# A nanobody against ribosome-binding factor A

A phenylalanine sits at the end of a loop in ribosome-binding factor A from Candidatus Hakubella thermalkaliphila, offering an aromatic ring to an approaching binder. That loop, the helix before it and a few neighboring residues form the site for our nanobody. Every structure and outcome here is a computational prediction, judged at the binding interface, and none is a measurement.

The target sequence: MVRVKSIRVQRLEETIKEELSQLLHQKIKDPRIGFVTITDVELSPDLRRAVIFITIMGDDEEKEKTMAGLKSALGFLRGELDQRLKLKCSPALEFNLDRSIDKGLRIASLLKEIDRE

The starting nanobody: QVQLVESGGGLVQAGGSLRLSCAASGFPSDPFGMAWYRQAPGKEREWVAAIRFIGGVKRYADSVKGRFTISRDNAKNTVYLQMNSLKPEDTAVYYCNVLGKGPDGRIGNYWGQGTQVTVSA

Residues are numbered sequentially along each chain, with no antibody numbering scheme, and CDR1 to CDR3 are the nanobody's binding loops. Every swap is made in the nanobody. Each variant is built on the template, meaning the best design so far, and compared with it.

1. Given G33V, the variant is expected to fall short of the template in binding the target. The CDR1 glycine only grazes target F35, and with valine the model cannot place the nanobody reliably. A branched side chain may crowd this spot, or the loop may need glycine's backbone freedom. The starting design remains the template.

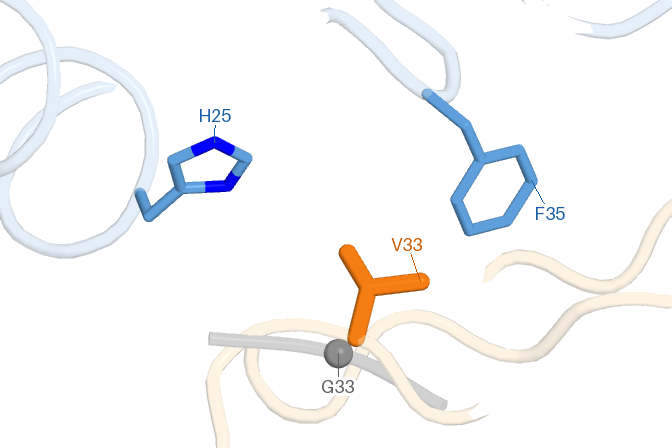
G33V near target H25 and F35, with the old side chain in gray, the new one in orange and target residues in blue. Each close-up shows one of several predicted models, with close polar atoms joined by dashes; a bond that most other predictions lack is treated as absent in the text.

2. According to the prediction, the variant with R52V and I54A binds worse than the template. In CDR2, R52 hydrogen-bonds to the backbone of target L24 and I28 and leans on target I33, while I54 lies along target H25, Q26, K27 and K29. Valine cannot make those bonds and alanine covers less surface, so either could explain the uncertain docking. Both swaps are dropped.

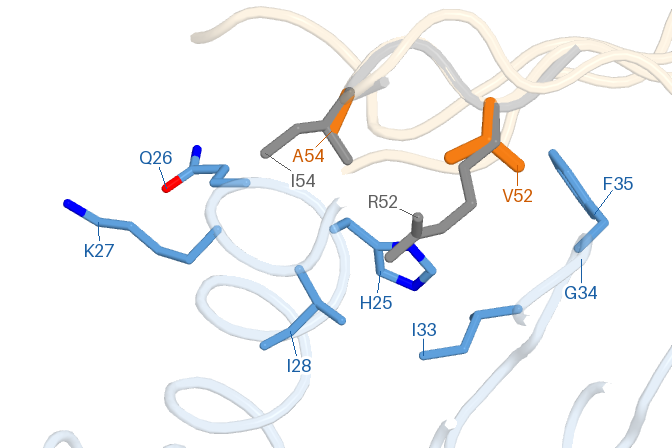
R52V and I54A, overlaid on the earlier design's pose, near target H25, Q26, K27, I28 and I33.

3. When you put L99I into CDR3, predicted affinity falls. Leucine rests against target H25 and F35, but its isomer yields no dependable complex. Isoleucine is just as hydrophobic and branches closer to the backbone, which suggests that shape matters here. Leucine stays.

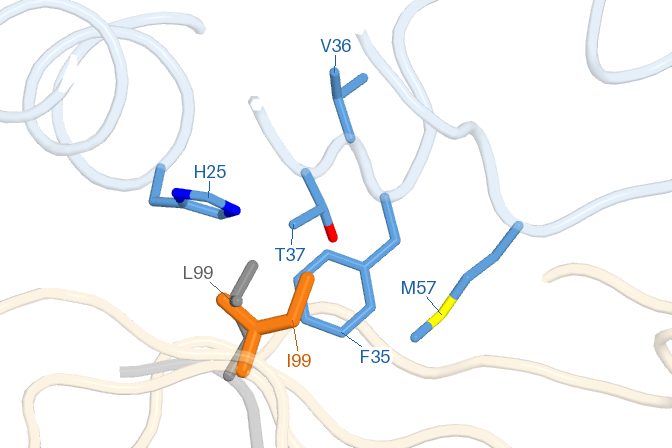
L99I beside target H25, F35, V36 and T37.

4. The swaps F32W and L99W are flagged as making little difference to predicted affinity. In CDR1, W32 keeps phenylalanine's contact with target H25 and trades target Q26 for S21. W99 still meets target H25 and F35 and also reaches M57. Meanwhile, nanobody I107 loses its backbone hydrogen bond to target E18 and its contact with S21. Gains and losses may cancel, and the template is unchanged.

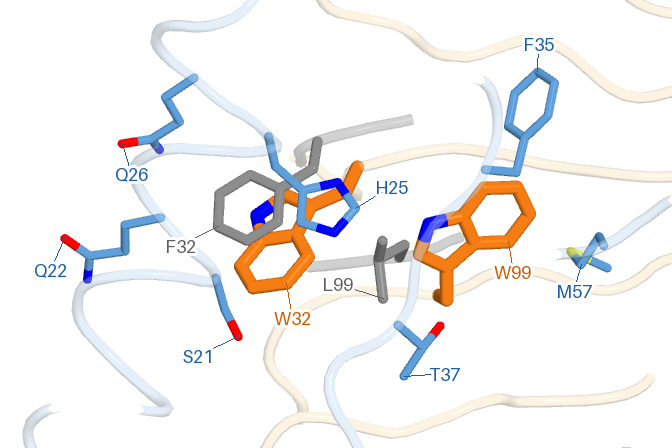
F32W and L99W among target S21, H25, Q26, F35 and M57.

5. The I54F and G55Q swaps leave predicted affinity about where it was. F54 retains target Q26, K27 and K29 but lets go of H25. Glycine has no stable contact, whereas Q55 touches target K29 and hydrogen-bonds to the backbone of I28 and K29. Nanobody R52 also gains a bond to the backbone of target I33. These contacts do not explain the lack of improvement, and neither swap is kept.

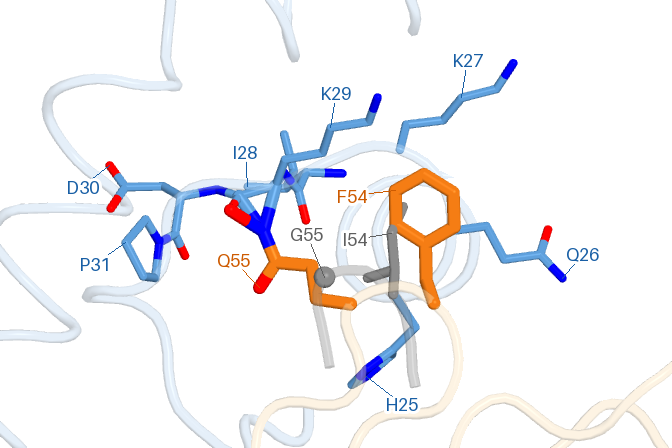
I54F and G55Q along target H25, Q26, K27, I28 and K29.

6. Given N109H, the variant is expected to surpass the template in binding the target. The CDR3 asparagine only brushes target T37, while histidine lies against target F35 and T37 and hydrogen-bonds to T37. Nanobody A35 now meets target F35 too. A ring with polar nitrogens plausibly suits a patch where an aromatic residue lies near a threonine. This variant becomes the template.

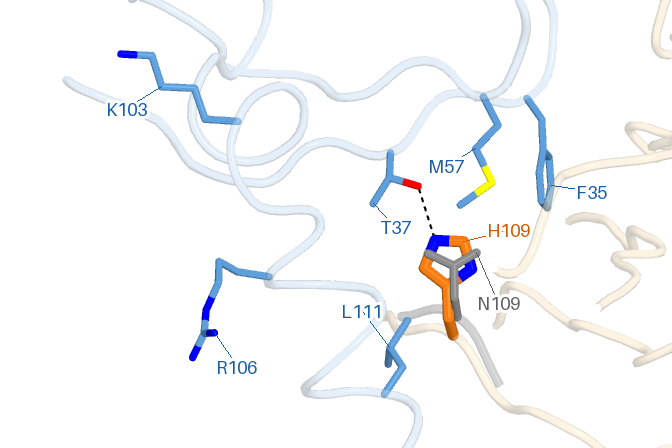
N109H beside target F35, T37 and M57.

7. According to the prediction, the K101R variant binds about as well as the template. At this CDR3 position, lysine and arginine both just skim target Q22. Exchanging positive side chains at the edge of the interface seems to change little, so lysine stays.

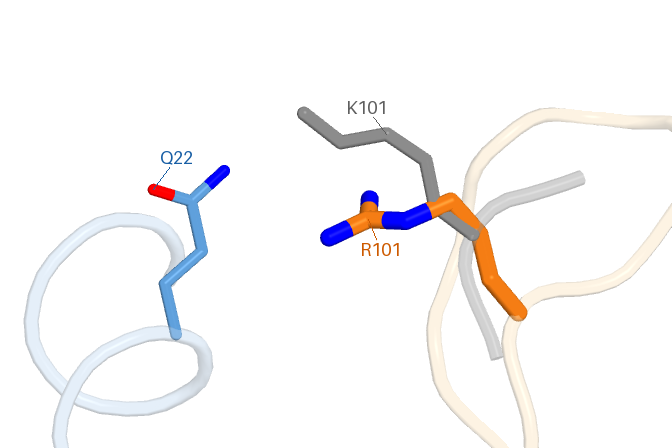
K101R near target Q22.

8. When you put R52Y into CDR2, predicted affinity falls sharply. Arginine bonds to the backbone of target L24 and I28, and with tyrosine no convincing binding arrangement emerges. Arginine's flexible chain ends in a group that can donate hydrogen bonds to several carbonyls at once, which a rigid ring with a single hydroxyl probably cannot imitate. R52 is retained.

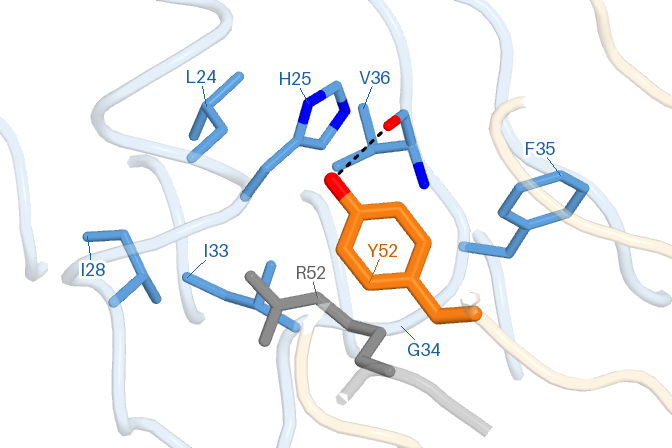
R52Y near target L24, I28, I33 and F35.

9. The swap F32T is flagged for a predicted loss of affinity. The CDR1 phenylalanine covers target H25 and Q26 on the helix, and threonine leaves the docking unresolved. Since tryptophan is tolerated in variant 4, alongside another swap, this position may need a broad aromatic face. The template stands.

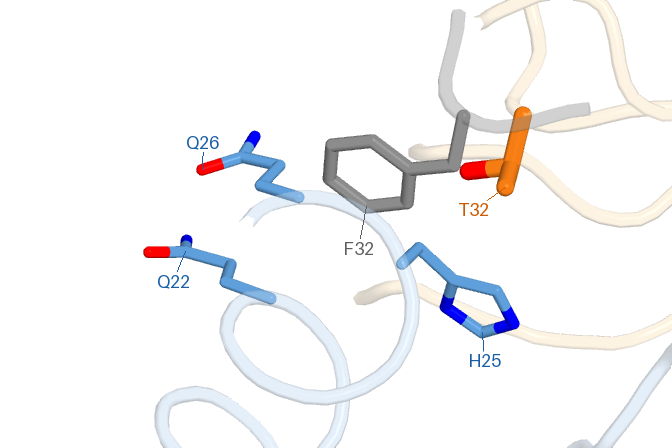
F32T facing target Q22, H25 and Q26.

10. The R52Q and H109R swaps severely compromise predicted affinity. They replace both the arginine that grips the target backbone and the histidine that fits against target F35 and T37, and the model finds no trustworthy complex. Glutamine is shorter than arginine and uncharged, while arginine lacks histidine's compact ring. Their effects cannot be separated, and both are discarded.

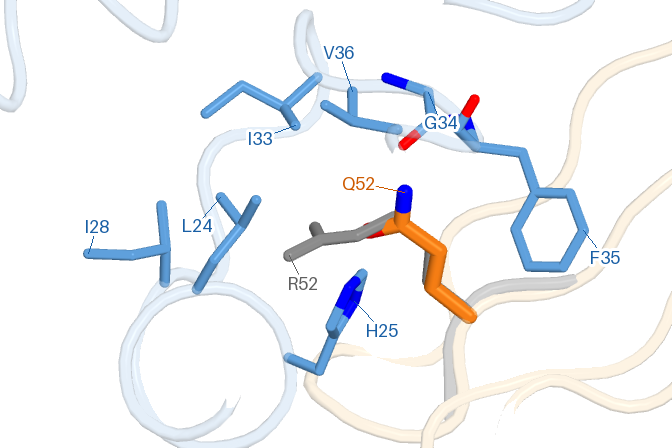
R52Q, overlaid on the earlier design's pose, near target L24, I28, I33 and F35.

11. Given L99E, the variant is expected to fall far short of the template in binding the target. The CDR3 leucine sits against target H25 and F35, and the glutamate version has no reliable placement. Burying a carboxylate beside a phenylalanine would mean stripping away its water for little return, a likely reason for the loss. Leucine is kept.

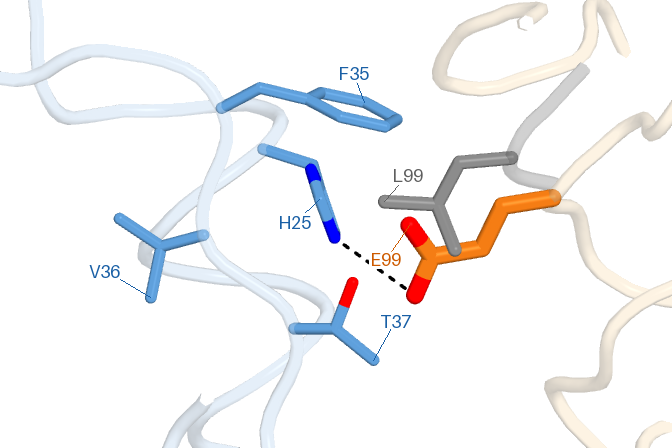
L99E beside target H25, F35, V36 and T37.

12. According to the prediction, the variant with K101R and H109N binds far worse than the template. Nanobody K101 only skims target Q22, whereas H109 engages target F35 and T37, and the variant cannot be docked with confidence. Because K101R alone is neutral in variant 7, the comparison points to the loss of histidine. Neither swap is adopted.

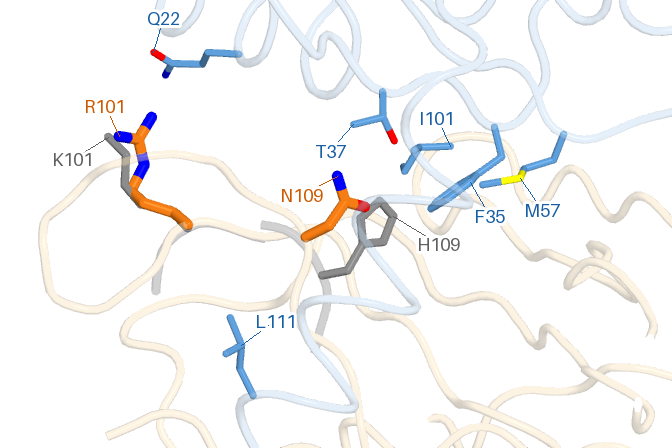
K101R and H109N with target Q22, F35, T37 and M57.

13. When you put R52N and I54L into CDR2, predicted affinity drops steeply. In the template, R52 bonds to the target backbone and I54 follows the target from H25 through K29, but the variant's position is uncertain. Asparagine may be too short to reach that backbone, although the leucine could also contribute. The template stays.

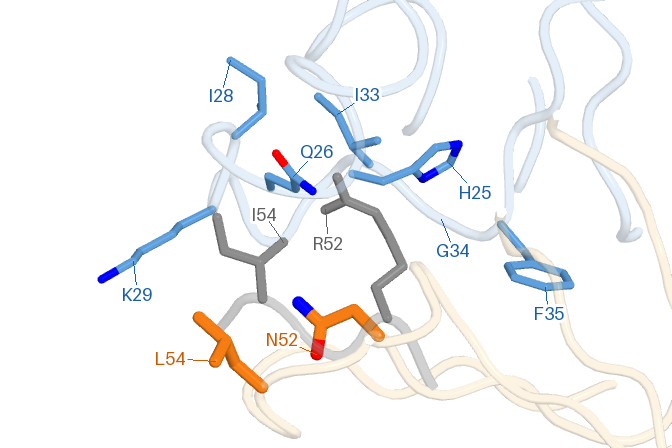
R52N and I54L, overlaid on the earlier design's pose, near target H25, Q26, I28, K29 and I33.

14. The swaps F53Y and G55N are flagged for a large predicted gain in affinity. CDR2 position 53 makes no lasting target contact with either ring. Where glycine only grazes target K29, N55 rests against it and hydrogen-bonds to the backbone of target D30 and I33. Nanobody R52 gains contact with target F35, nanobody V57 meets target G34, and framework K65 forms a salt bridge with target D59. In exchange, nanobody I54 leaves target H25, and nanobody R59 loses its bond to the target P31 backbone and its salt bridge with target E62. The short amide seems well matched to the loop, but no variant isolates it from Y53. Both swaps enter the new template.

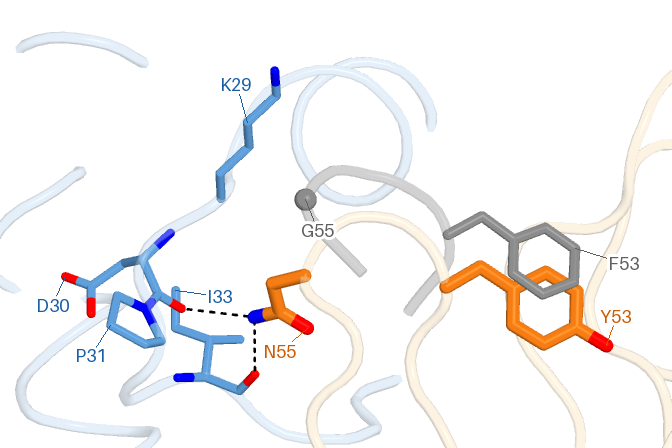
F53Y and G55N with target K29, D30, P31 and I33.

15. The R59K swap greatly weakens predicted binding. In this template, the CDR2 arginine hydrogen-bonds to the backbone of target R32 and lies against target G34, M57 and E62. Lysine keeps only E62, forming a salt bridge with it, while nanobody K65 loses its own bridge to that residue. Arginine's broad, flat tip apparently supplies more than charge, and it is retained.

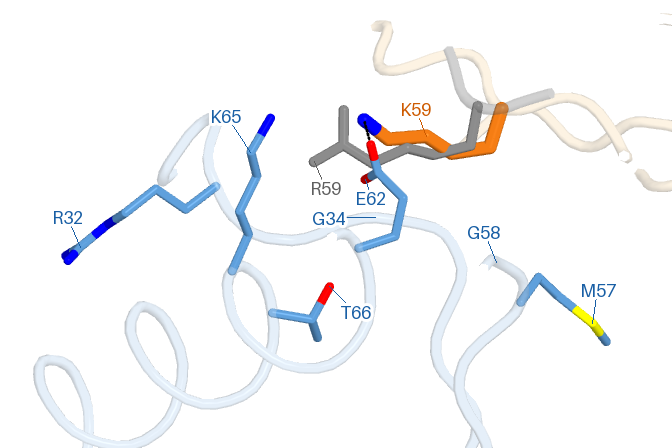
R59K among target R32, G34, M57 and E62.

16. Given I51L and V57T, the variant is expected to bind the target less well than the template. In CDR2, position 51 has only a glancing contact with target F35 either way. Valine rests on target P31 and G34, while threonine keeps G34 and hydrogen-bonds to the backbone of P31 and I33. Nanobody R52 loses contact with target F35. The new bonds may not repay the lost nonpolar contact, though either swap could be responsible. Both are set aside.

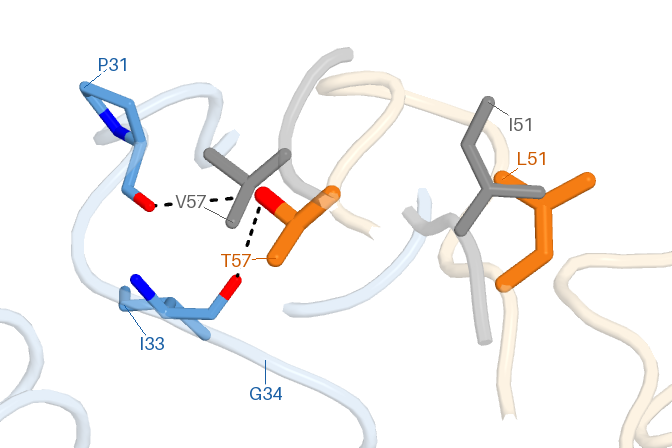
I51L and V57T with target P31, I33 and G34.

17. According to the prediction, the variant with I54V and H109N binds worse than the template. V54 still follows the end of the target helix, gaining H25 and losing I28. N109 holds neither of histidine's partners, target F35 and T37, and nanobody R59 loses its bond to the target R32 backbone. Losing histidine fits variants 6 and 12 as an explanation, but valine may share the cost. The template is unchanged.

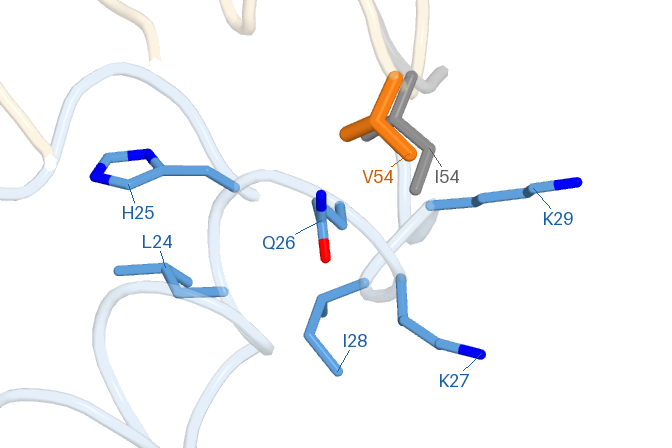
I54V along target H25, Q26, K27, I28 and K29.

18. When you put I54Q and R106A into the nanobody, predicted affinity falls a long way. I54 lies along target Q26 through K29, and R106 in CDR3 forms a salt bridge with target E18. The variant, which makes the first polar and removes the second's charge, has no credible docked structure. Either change could be costly, and neither is kept.

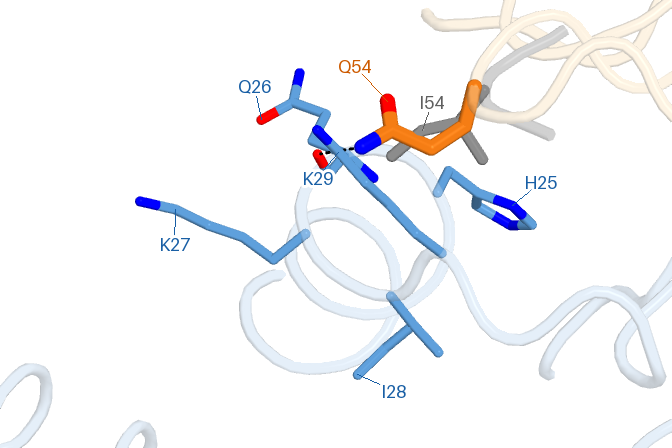
I54Q along target Q26, K27, I28 and K29.

19. The swaps F32L and L99N are flagged for a large predicted loss of affinity. L32 keeps target H25 but loses Q26, and N99 gives up leucine's hold on target H25 and F35. Nanobody H109 also loses its contact with target F35 and its bond to T37, and nanobody R59 its bond to the target R32 backbone. Less nonpolar surface here may loosen the wider interface, though the swaps cannot be judged separately. The template stands.

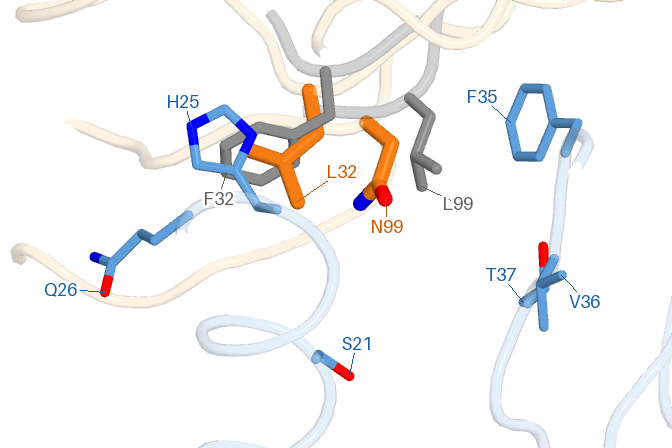
F32L and L99N near target H25, Q26, F35 and T37.

The best design overall is variant 14, which carries F53Y, G55N and N109H. It is predicted to bind far better than the starting nanobody, with a confidently modelled interface.

Its sequence: QVQLVESGGGLVQAGGSLRLSCAASGFPSDPFGMAWYRQAPGKEREWVAAIRYINGVKRYADSVKGRFTISRDNAKNTVYLQMNSLKPEDTAVYYCNVLGKGPDGRIGHYWGQGTQVTVSA

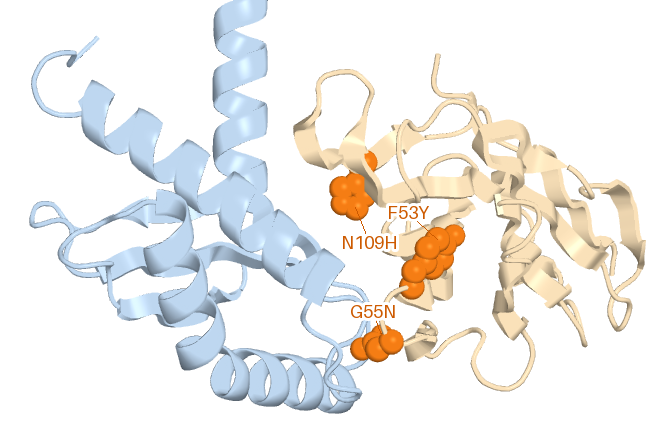
The final complex, with the target in pale blue, the nanobody in pale orange and the side chains that differ from the start as orange spheres.

Around target H25, F35 and T37, the predictions favor close-fitting rings and nonpolar side chains. On the nanobody, that means an aromatic residue at 32, glycine at 33, leucine at 99 and histidine at 109. Tryptophans at 32 and 99 are tolerated together without gain.

Along the target from L24 to I33, they favor well-placed hydrogen bonds to the backbone, supplied by nanobody R52, R59 and N55, the last tested only together with Y53. Nanobody I54 and V57 add nonpolar contact, although the evidence for each comes from paired swaps. Farther out, the model places framework Y37 and W47 against target M57, and pairs nanobody R106 with target E18 and nanobody K65 with target D59 and E62.

The predictions argue against replacing nanobody R52, trading R59 for lysine, returning 109 to asparagine, putting valine at 33 or threonine at 32, and introducing charge or a branch near the backbone at 99. They also caution against treating every new hydrogen bond or salt bridge as a gain, since a variant can acquire either and still be expected to bind less well.